Reading a nanobody interface with an Rrf2 family regulator

An aspartate stands among the leucines of a helix in the target, a bacterial Rrf2 family transcriptional regulator, offering hydrogen bonds on an otherwise greasy stretch of surface. The binder is a nanobody. All structures and binding effects described here come from computer prediction, and none from laboratory measurement.

Target sequence: MLLTRASEYALLSLDVIRNSNVPMGAEQLATDLCIPKSFLAKILQSLAKKGILESRKGAHGGFILAKTIENISVREVIVAAEGKAPAVFDCTSYVATCPNGAIGT

Starting nanobody: QVQLQESGGGLVQPGGSLRLSCAASGSTSGIDFMGWYRQVPGKERELVATISRTDLPLFADSARGRFTISRGNAKNTVYLQMNNLKPEDTAVYYCWSLYGSGALRQTWGQGTQVTVSS

Predicted structure:
Amino acid sequence: MLLTRASEYALLSLDVIRNSNVPMGAEQLATDLCIPKSFLAKILQSLAKKGILESRKGAHGGFILAKTIENISVREVIVAAEGKAPAVFDCTSYVATCPNGAIGT
Amino acid sequence: QVQLQESGGGLVQPGGSLRLSCAASGSTSGIDFMGWYRQVPGKERELVATISRTDLPLFADSARGRFTISRGNAKNTVYLQMNNLKPEDTAVYYCWSLYGSGALRQTWGQGTQVTVSS
């Protein structure tokens, strides 16, 4: 199973958020992690939709954990970040360089 | 280039414990996560545990409550403490790293066999 950049960003964001005593906004997280803000915002909204994060509104709003770290599985983070269960990966994600069958010998 | 070397596998009775070790070497400064996958013959590798640079652990459901993951004094060494082992934990365990600097890269070690049997 290969993780994507979205999964990496989701895991990094959880790390920062769990260490914060205040809600973390997408802009601050993007700055802290050096991640494109628009991409990160989509990931954070997906984590909130799946009940991993909770969105708080207002001038001091942002994201907090919706449940304790002990109740967050690594699988649910990956699924939320990627929009589906992690696939068994086939070689075809890099089609130009992954000749099936012939290499298997 | 990152190289991973696992150790600590073996044969253990049900209810027993093992501690796996993994050392990363090479260009390790860009590693965002380390952790462990396992593979039962005929099945896909499954992610069992991850640990971040700030020691945030996450686990698969099958491992929570029984396994812990930690770093050694050097950040490039990771330990998986496996307690209350069950026959279904029998697998080849692979150390894994996620390198996020530049192009995203994932690396696995050669694997260490864990066998839980009476």
């Amino acid at each position: 199973m290969l993780l994507t950049r979205a999964s990496e960003y989701a895991l990094l964001s959880l790390d920062v958020i769990r260490n914060s005593n205040v809600p973390m906004g997408a802009e601050q997280l993007a700055t802290d992690l050096c991640i494109p803000k628009s991409f990160l915002a989509k990931i954070l909204q997906s984590l909130a939709k799946k009940g991993i994060l909770e969105s708080r509104k207002g001038a001091h709003g942002g994201f907090i954990l919706a449940k304790t770290i002990e109740n967050i599985s690594v699988r649910e983070v990956i699924v939320a970040a990627e929009g589906k269960a992690p696939a068994v990966f086939d070689c075809t994600s890099y089609v130009a360089t992954c000749p099936n069958g012939a290499i298997g010998t | 280039q990152v190289q991973l070397q696992e150790s600590g596998g073996g044969l253990v009775q049900p209810g027993g414990s093992l501690r796996l070790s993994c050392a990363a070497s090479g260009s390790t400064s860009g590693i965002d996560f380390m952790g462990w996958y396992r593979q039962v013959p005929g099945k896909e590798r499954e992610l069992v545990a991850t640990i971040s640079r700030t020691d945030l652990p996450l686990f698969a459901d099958s491992a929570r409550g029984r396994f812990t993951i930690s770093r050694g004094n050097a950040k490039n060494t990771v330990y998986l403490q496996m307690n209350n082992l069950k026959p279904e934990d029998t697998a080849v365990y692979y150390c894994w790293s996620l390198y996020g600097s530049g192009a995203l890269r994932q690396t696995w070690g050669q694997g260490t066999q864990v066998t839980v049997s009476s």

Residues are numbered sequentially along each chain, not by an antibody scheme. That aspartate, the target's Asp15, hydrogen bonds with Ser52 and Thr54 in the nanobody's CDR2 loop. CDR1 lies against target Leu11 and Leu12, while CDR3 runs along the target's N-terminal segment. Every substitution is in the nanobody, and each variant is built on and compared with the current lead, initially the starting design.

1. Problem: Binder Asp55 grazes target Arg18, and the backbone of Gly102 hydrogen bonds to target Arg5. What do D55I and G102N do together? Solution: Predicted binding is far weaker. No reliable pose emerges, so contacts cannot explain the result or divide it between the substitutions.

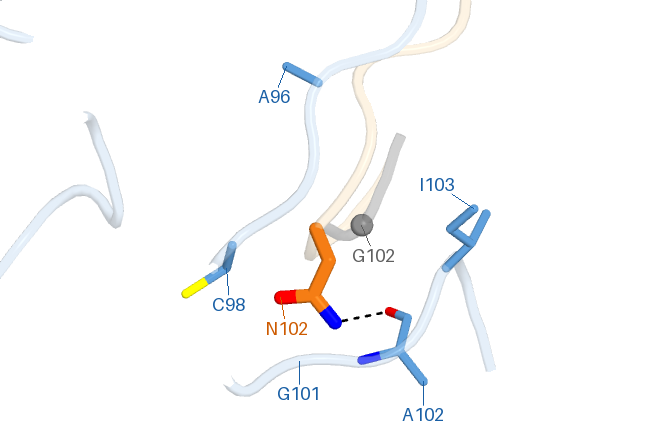
G102N near target Ala96, Cys98 and Ile103, with the old side chain gray, the new one orange and target residues blue. These views use one predicted model apiece and draw its polar contacts as dashes; the discussion ignores those that don't recur across predictions.

2. Problem: Binder Gly102 reaches target Arg5 through its backbone. How does G102D fare alone? Solution: It is predicted to improve binding and joins the current lead. Asp102 keeps the same backbone hydrogen bond. A negative charge near the arginine may help, although no salt bridge appears.

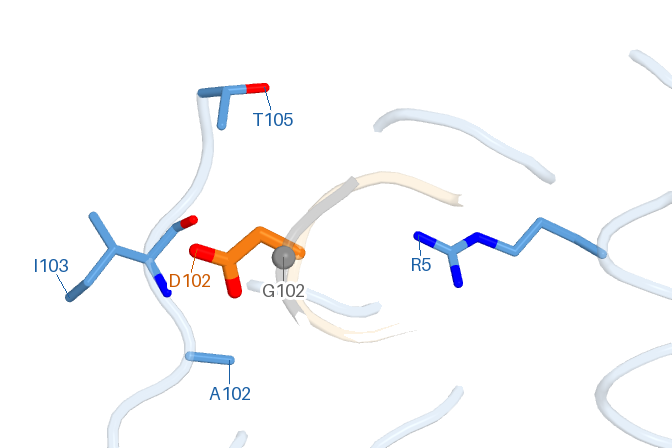
G102D near target Arg5 and Ile103, with the old binder laid onto the new pose.

3. Problem: Binder Phe33 rests on target Leu11 and Leu12, while Thr50 brushes Val74. What follows from F33Y with T50A? Solution: Predicted affinity falls. Tyr33 hydrogen bonds to the Leu11 backbone but leaves Leu12, Ala50 has no stable contact, and the pose shifts. Accommodating a hydroxyl on this nonpolar patch may be costly, but the two effects are not separated.

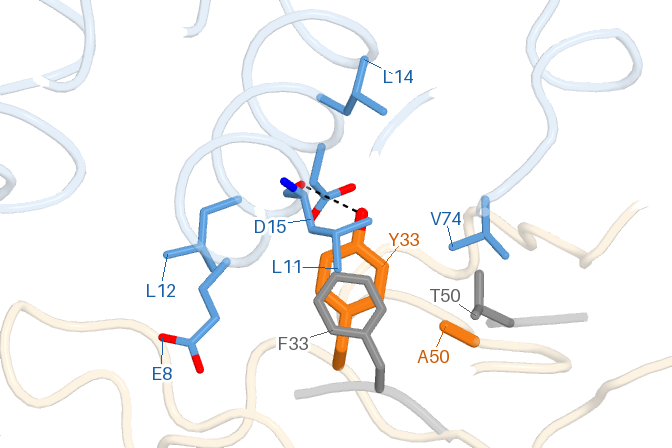
F33Y and T50A with target Leu11, Leu12 and Val74.

4. Problem: Binder Leu98 lies against target Glu8, and Asp102 bonds to Arg5 through its backbone. What is the effect of L98V and D102N? Solution: The pair is computed to be unfavorable. The shorter Val98 only skims target Leu3 and Glu8, while Asn102 keeps the backbone bond without the charge. Lost reach, lost charge or both could be responsible.

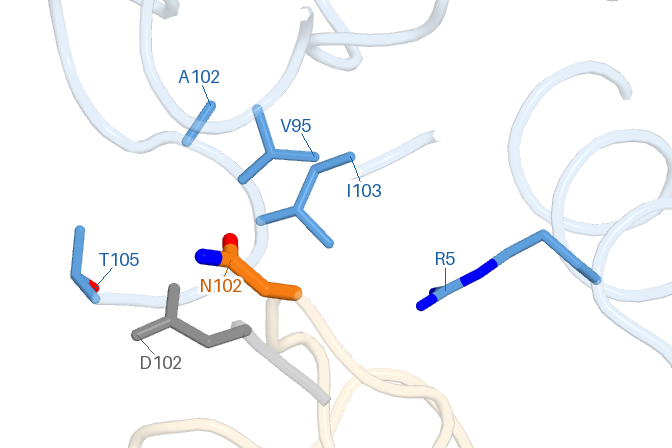
D102N near target Arg5, Val95 and Ile103.

5. Problem: Binder Thr50 and Ala103 lightly touch target Val74 and Arg5, respectively. What happens with T50F and A103P? Solution: Predicted affinity falls sharply. Phe50 packs against target Leu3 and Val74, and Pro103 still grazes Arg5, but the hydrogen bonds from binder Tyr37 to Met1 and from Asp102 to Arg5 disappear. The bulky ring or the rigid proline may disturb neighboring contacts.

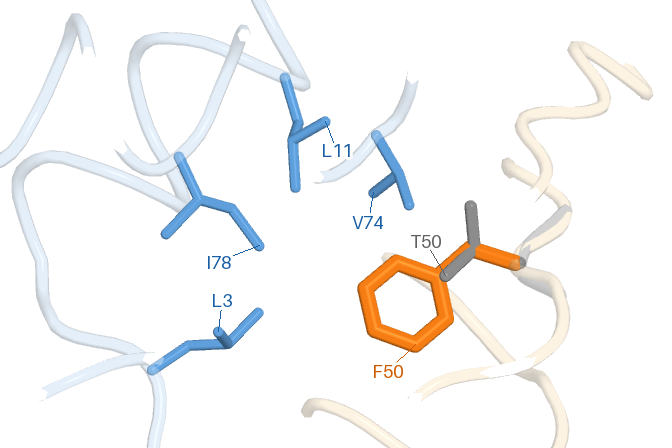
T50F with target Leu3, Leu11, Val74 and Ile78, the old binder laid onto the new pose.

6. Problem: Binder Ser101 makes only glancing contact with target Arg5. What does S101Y do? Solution: It is predicted to impair binding severely. The model finds no trustworthy pose. One possibility is that this part of CDR3 lacks room for an aromatic ring.

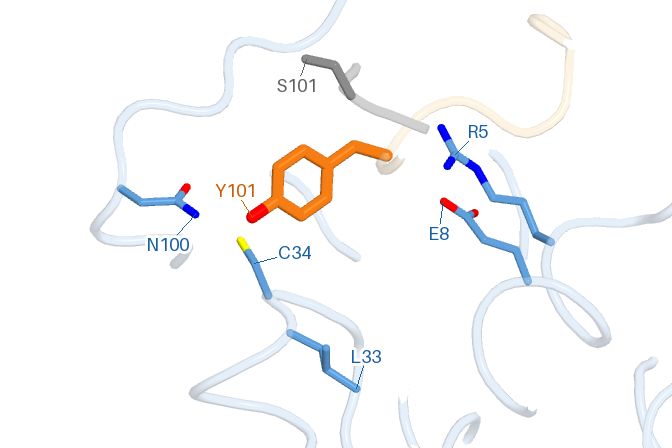
S101Y near target Arg5, Glu8 and Leu33, with the variant laid onto the earlier design's pose.

7. Problem: Binder Phe59 forms a backbone-to-backbone hydrogen bond with target Val74. How does F59L compare? Solution: Predicted binding is much weaker. Leu59 keeps that bond, so the contacts offer no explanation. The phenyl ring may support the nanobody's own structure around CDR2.

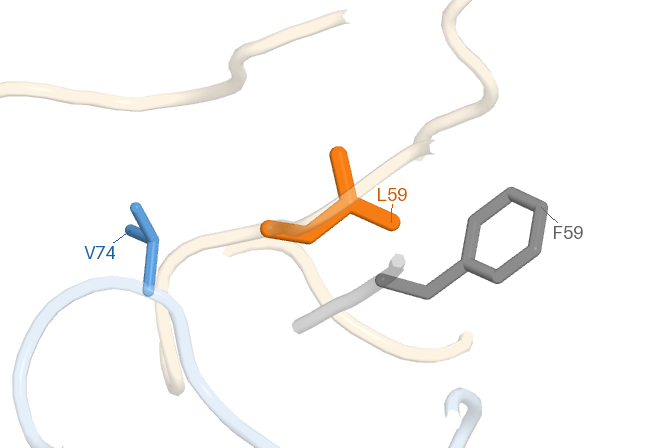
F59L beside target Val74.

8. Problem: Binder Phe33 covers target Leu11 and Leu12, and Phe59 pairs with the Val74 backbone. What comes of F33M with F59L? Solution: This variant is computed to be highly unfavorable. It has no dependable pose. Since F59L alone already lowers predicted affinity greatly, little can be concluded about Met33.

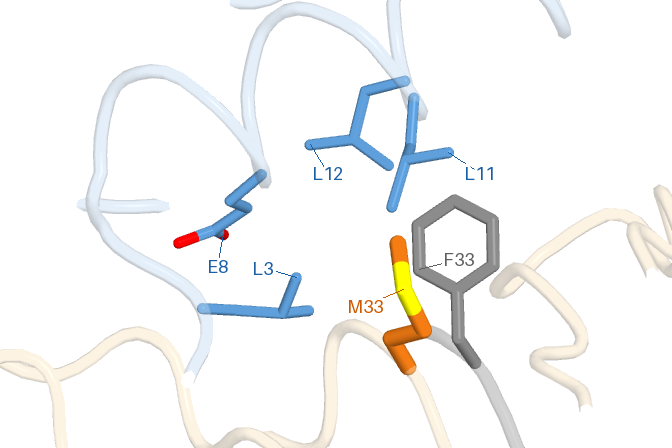
F33M with target Leu3, Glu8, Leu11 and Leu12.

9. Problem: The backbone of binder Gly100 hydrogen bonds to target Arg5, which Ser101 also brushes. What do G100R and S101A bring? Solution: Predicted affinity rises, and both substitutions enter the current lead. The pose shifts: Arg100 lightly touches target Leu12 and Leu33, Ala101 makes no lasting contact, and positions 100 and 102 give up their bonds to Arg5. Binder Arg45, Thr54 and Pro57 gain packing on target Met1, Asp15 and Ile69, respectively, and binder Asp32 no longer sits close to the like-charged Glu8. The benefit probably comes from this overall reseating and cannot be assigned to either substitution.

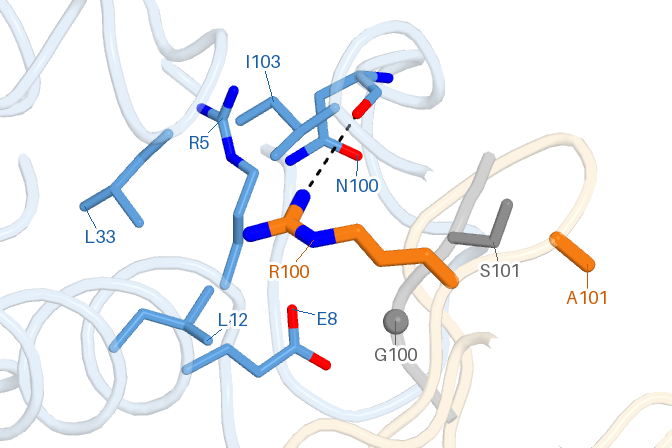
G100R and S101A with target Arg5, Glu8, Leu12 and Leu33.

10. Problem: Binder Ser52 hydrogen bonds to and packs against target Asp15, while Arg100 skims Leu12 and Leu33. How do S52N and R100D fare? Solution: Together they are predicted to impair binding greatly. No credible pose remains. Asparagine may be too long for the serine's place, or Asp100 may be repelled by target Glu8, but both ideas are conjecture.

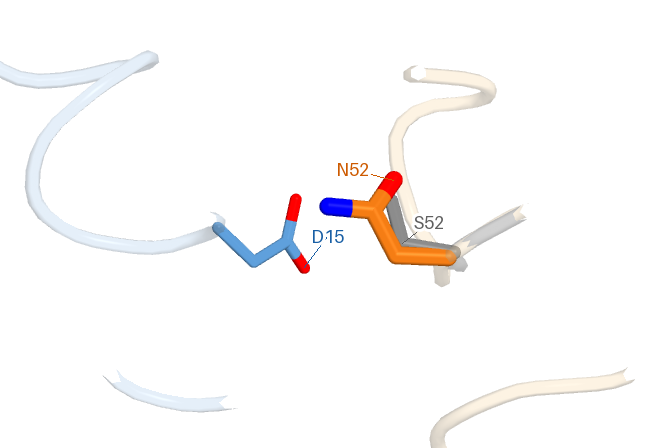
S52N beside target Asp15, with the variant laid onto the earlier design's pose.

11. Problem: Binder Arg100 has only slight contact with target Leu12 and Leu33. What is the result of R100F? Solution: Predicted affinity drops steeply. Phe100 packs against target Tyr9, Leu12, Ile35 and Ile103, yet binder Leu104 loses Tyr9 and Leu12, and Arg45 loses Met1. The ring seems to compete for surface that the nanobody already uses.

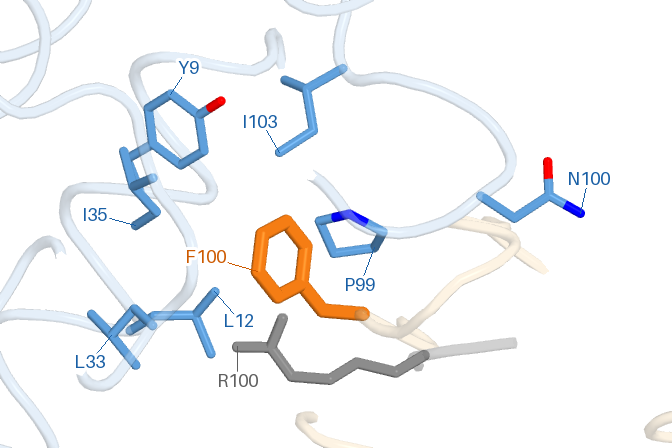
R100F among target Tyr9, Leu12, Ile35 and Ile103.

12. Problem: Binder Ala103 now grazes target Thr97. What does A103H do? Solution: Predicted binding is essentially unchanged, and the current lead stays. His103 makes no consistent target contact, which suggests that this side chain contributes little.

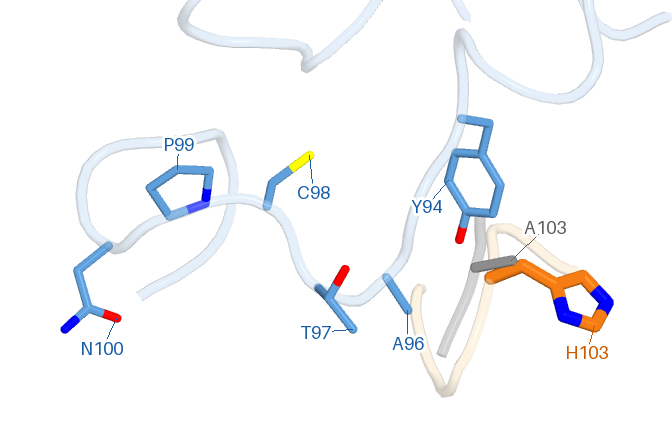
A103H near target Tyr94, Thr97 and Cys98.

13. Problem: Binder Gln106 packs against target Leu2 and Leu3 and hydrogen bonds to both the Leu3 backbone and Glu8. What follows from Q106V? Solution: The substitution is computed to be strongly unfavorable. Val106 retains only a faint touch on Glu8, though binder Leu104 gains packing on Arg5. Valine has neither the length nor the amide of glutamine, which probably explains the loss.

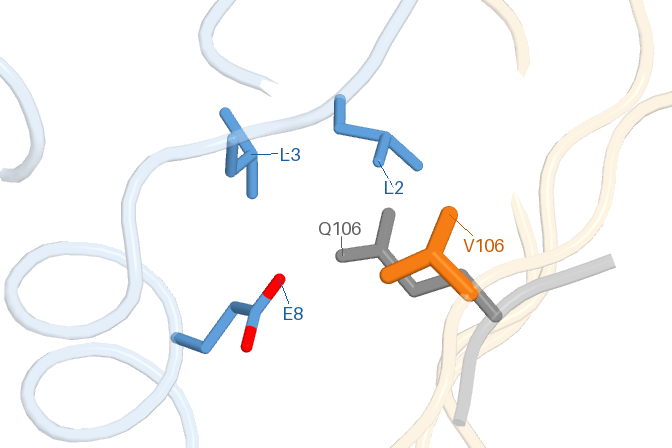
Q106V with target Leu2, Leu3 and Glu8.

14. Problem: Binder Pro57 sits against target Ile69, and Arg100 brushes Leu12 and Leu33. What happens when P57A accompanies R100F? Solution: Predicted binding is far weaker. Ala57 hardly reaches Ile69, Phe100 lies on target Tyr9 and Leu12, and binder Ser52 and Thr54 lose their packing on Asp15. R100F alone has a similarly large predicted cost, so the part played by P57A is uncertain.

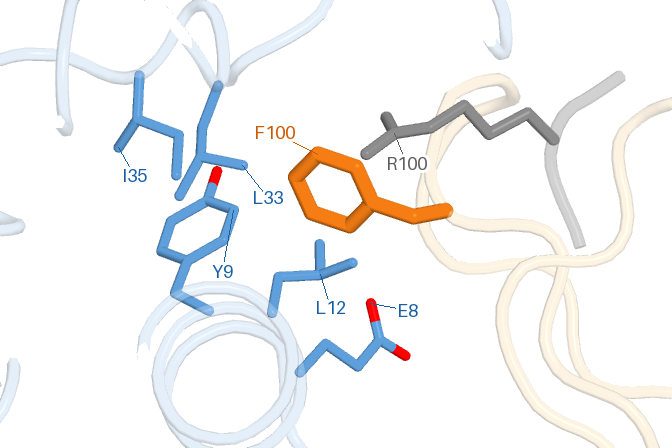
R100F with target Tyr9, Leu12 and Leu33, the old binder laid onto the new pose.

15. Problem: Binder Arg100 sits loosely by target Leu12 and Leu33. How does R100I compare? Solution: Predicted affinity falls heavily. Ile100 packs against target Glu8 and Leu12 and bonds to Arg5 through its backbone, while binder Arg105 forms a salt bridge with Glu8 but approaches the like-charged Arg5. Binder Leu104 loses Tyr9 and Leu12, and Gln106 loses its bond to the Leu3 backbone. As with phenylalanine, a hydrophobic side chain here appears to unsettle existing contacts.

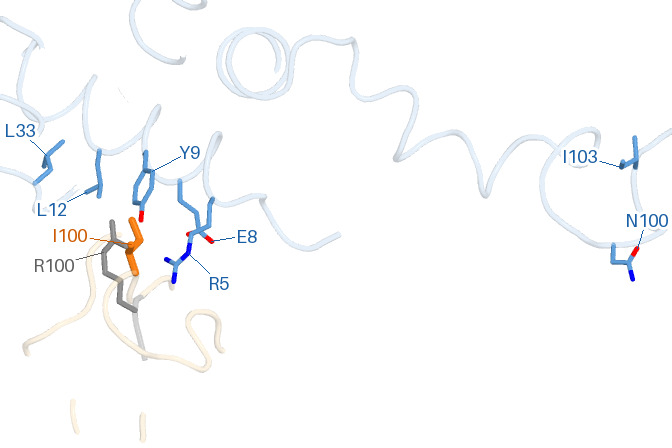
R100I with target Arg5, Glu8, Tyr9 and Leu12.

16. Problem: Binder Asp32 touches target Leu12, and Leu56 nestles among Leu14, Asp15, Arg18 and Ile69. What is the effect of D32H with L56M? Solution: The pair is predicted to improve binding and is carried into the current lead. Both new residues keep the same partners, and binder Arg45 leaves target Met1, so the contacts do not explain the gain. Histidine removes a negative charge beside a helix bearing Glu8 and Asp15, and flexible methionine may fit its niche better. Either could matter.

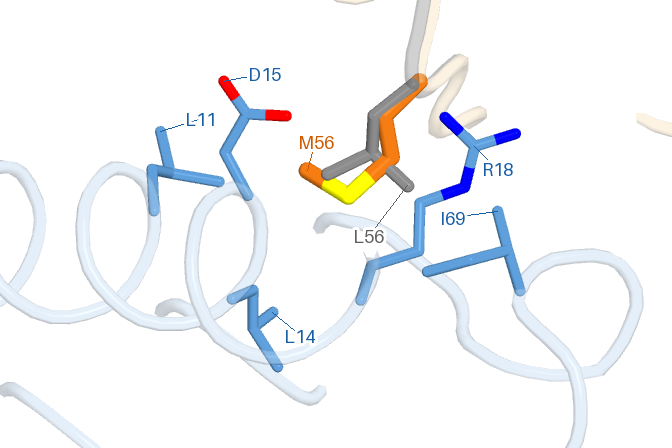
L56M among target Leu14, Asp15, Arg18 and Ile69.

17. Problem: Binder Arg105 has no stable target contact, whereas Gln106 engages target Leu2, Leu3 and Glu8. What do R105P and Q106N do? Solution: Predicted binding is much weaker. Pro105 also stays off the target, and Asn106 keeps only the Glu8 hydrogen bond. The pose shifts, adding a bond from binder His32 to Asp15 but breaking those from Tyr37 to Met1 and Leu104 to Arg5. Asparagine may be too short to span glutamine's partners, though proline could also distort the loop.

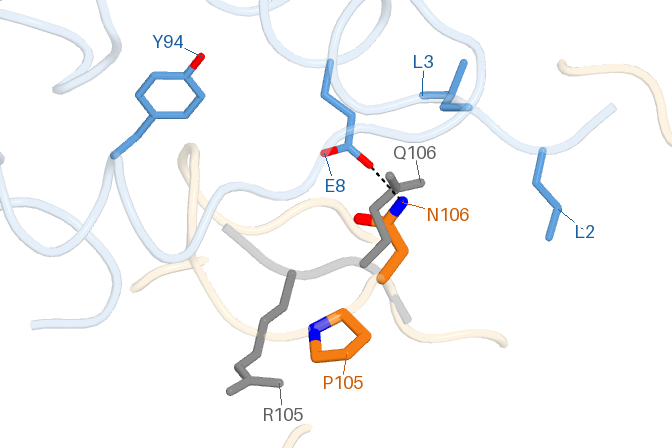
Q106N and R105P with target Leu2, Leu3, Glu8 and Tyr94.

The best design overall is variant 16, carrying D32H, L56M, G100R, S101A and G102D. Its interface is modelled with confidence, and its predicted binding is far stronger than that of the starting nanobody.

Final nanobody: QVQLQESGGGLVQPGGSLRLSCAASGSTSGIHFMGWYRQVPGKERELVATISRTDMPLFADSARGRFTISRGNAKNTVYLQMNNLKPEDTAVYYCWSLYRADALRQTWGQGTQVTVSS

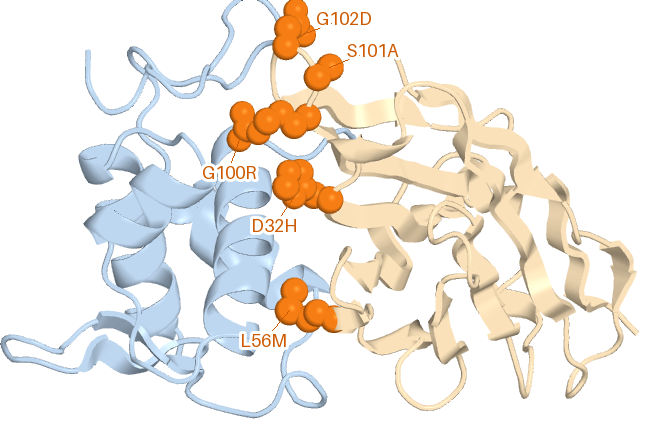
The whole final complex, with the target pale blue, the binder pale orange and side chains that differ from the start as orange spheres.

What does this target want from a binder? The predictions favor small hydroxyl side chains at binder positions 52 and 54 to hydrogen bond with target Asp15, surrounded by nonpolar packing: Phe33 on target Leu11 and Leu12, Met56 by Leu14 and Ile69, and Leu47 and Leu58 on Val74. Position 59 pairs with the Val74 backbone and favors phenylalanine over leucine.

At the target's N-terminal end, the predictions favor a long amide, binder Gln106, bridging Leu3 and Glu8, with Tyr37, Trp96 and Trp108 holding the first residues of the target chain. Binder Leu98 and Leu104 cover target Glu8 and Leu12. Arginine suits position 100, where it finally hydrogen bonds to the target's Leu33 backbone, and aspartate is favored over glycine at 102.

The predictions argue against phenylalanine or isoleucine at binder position 100, tyrosine at 101 and shorter side chains at 106. On this surface, new contacts tend to be a poor trade when they displace established ones.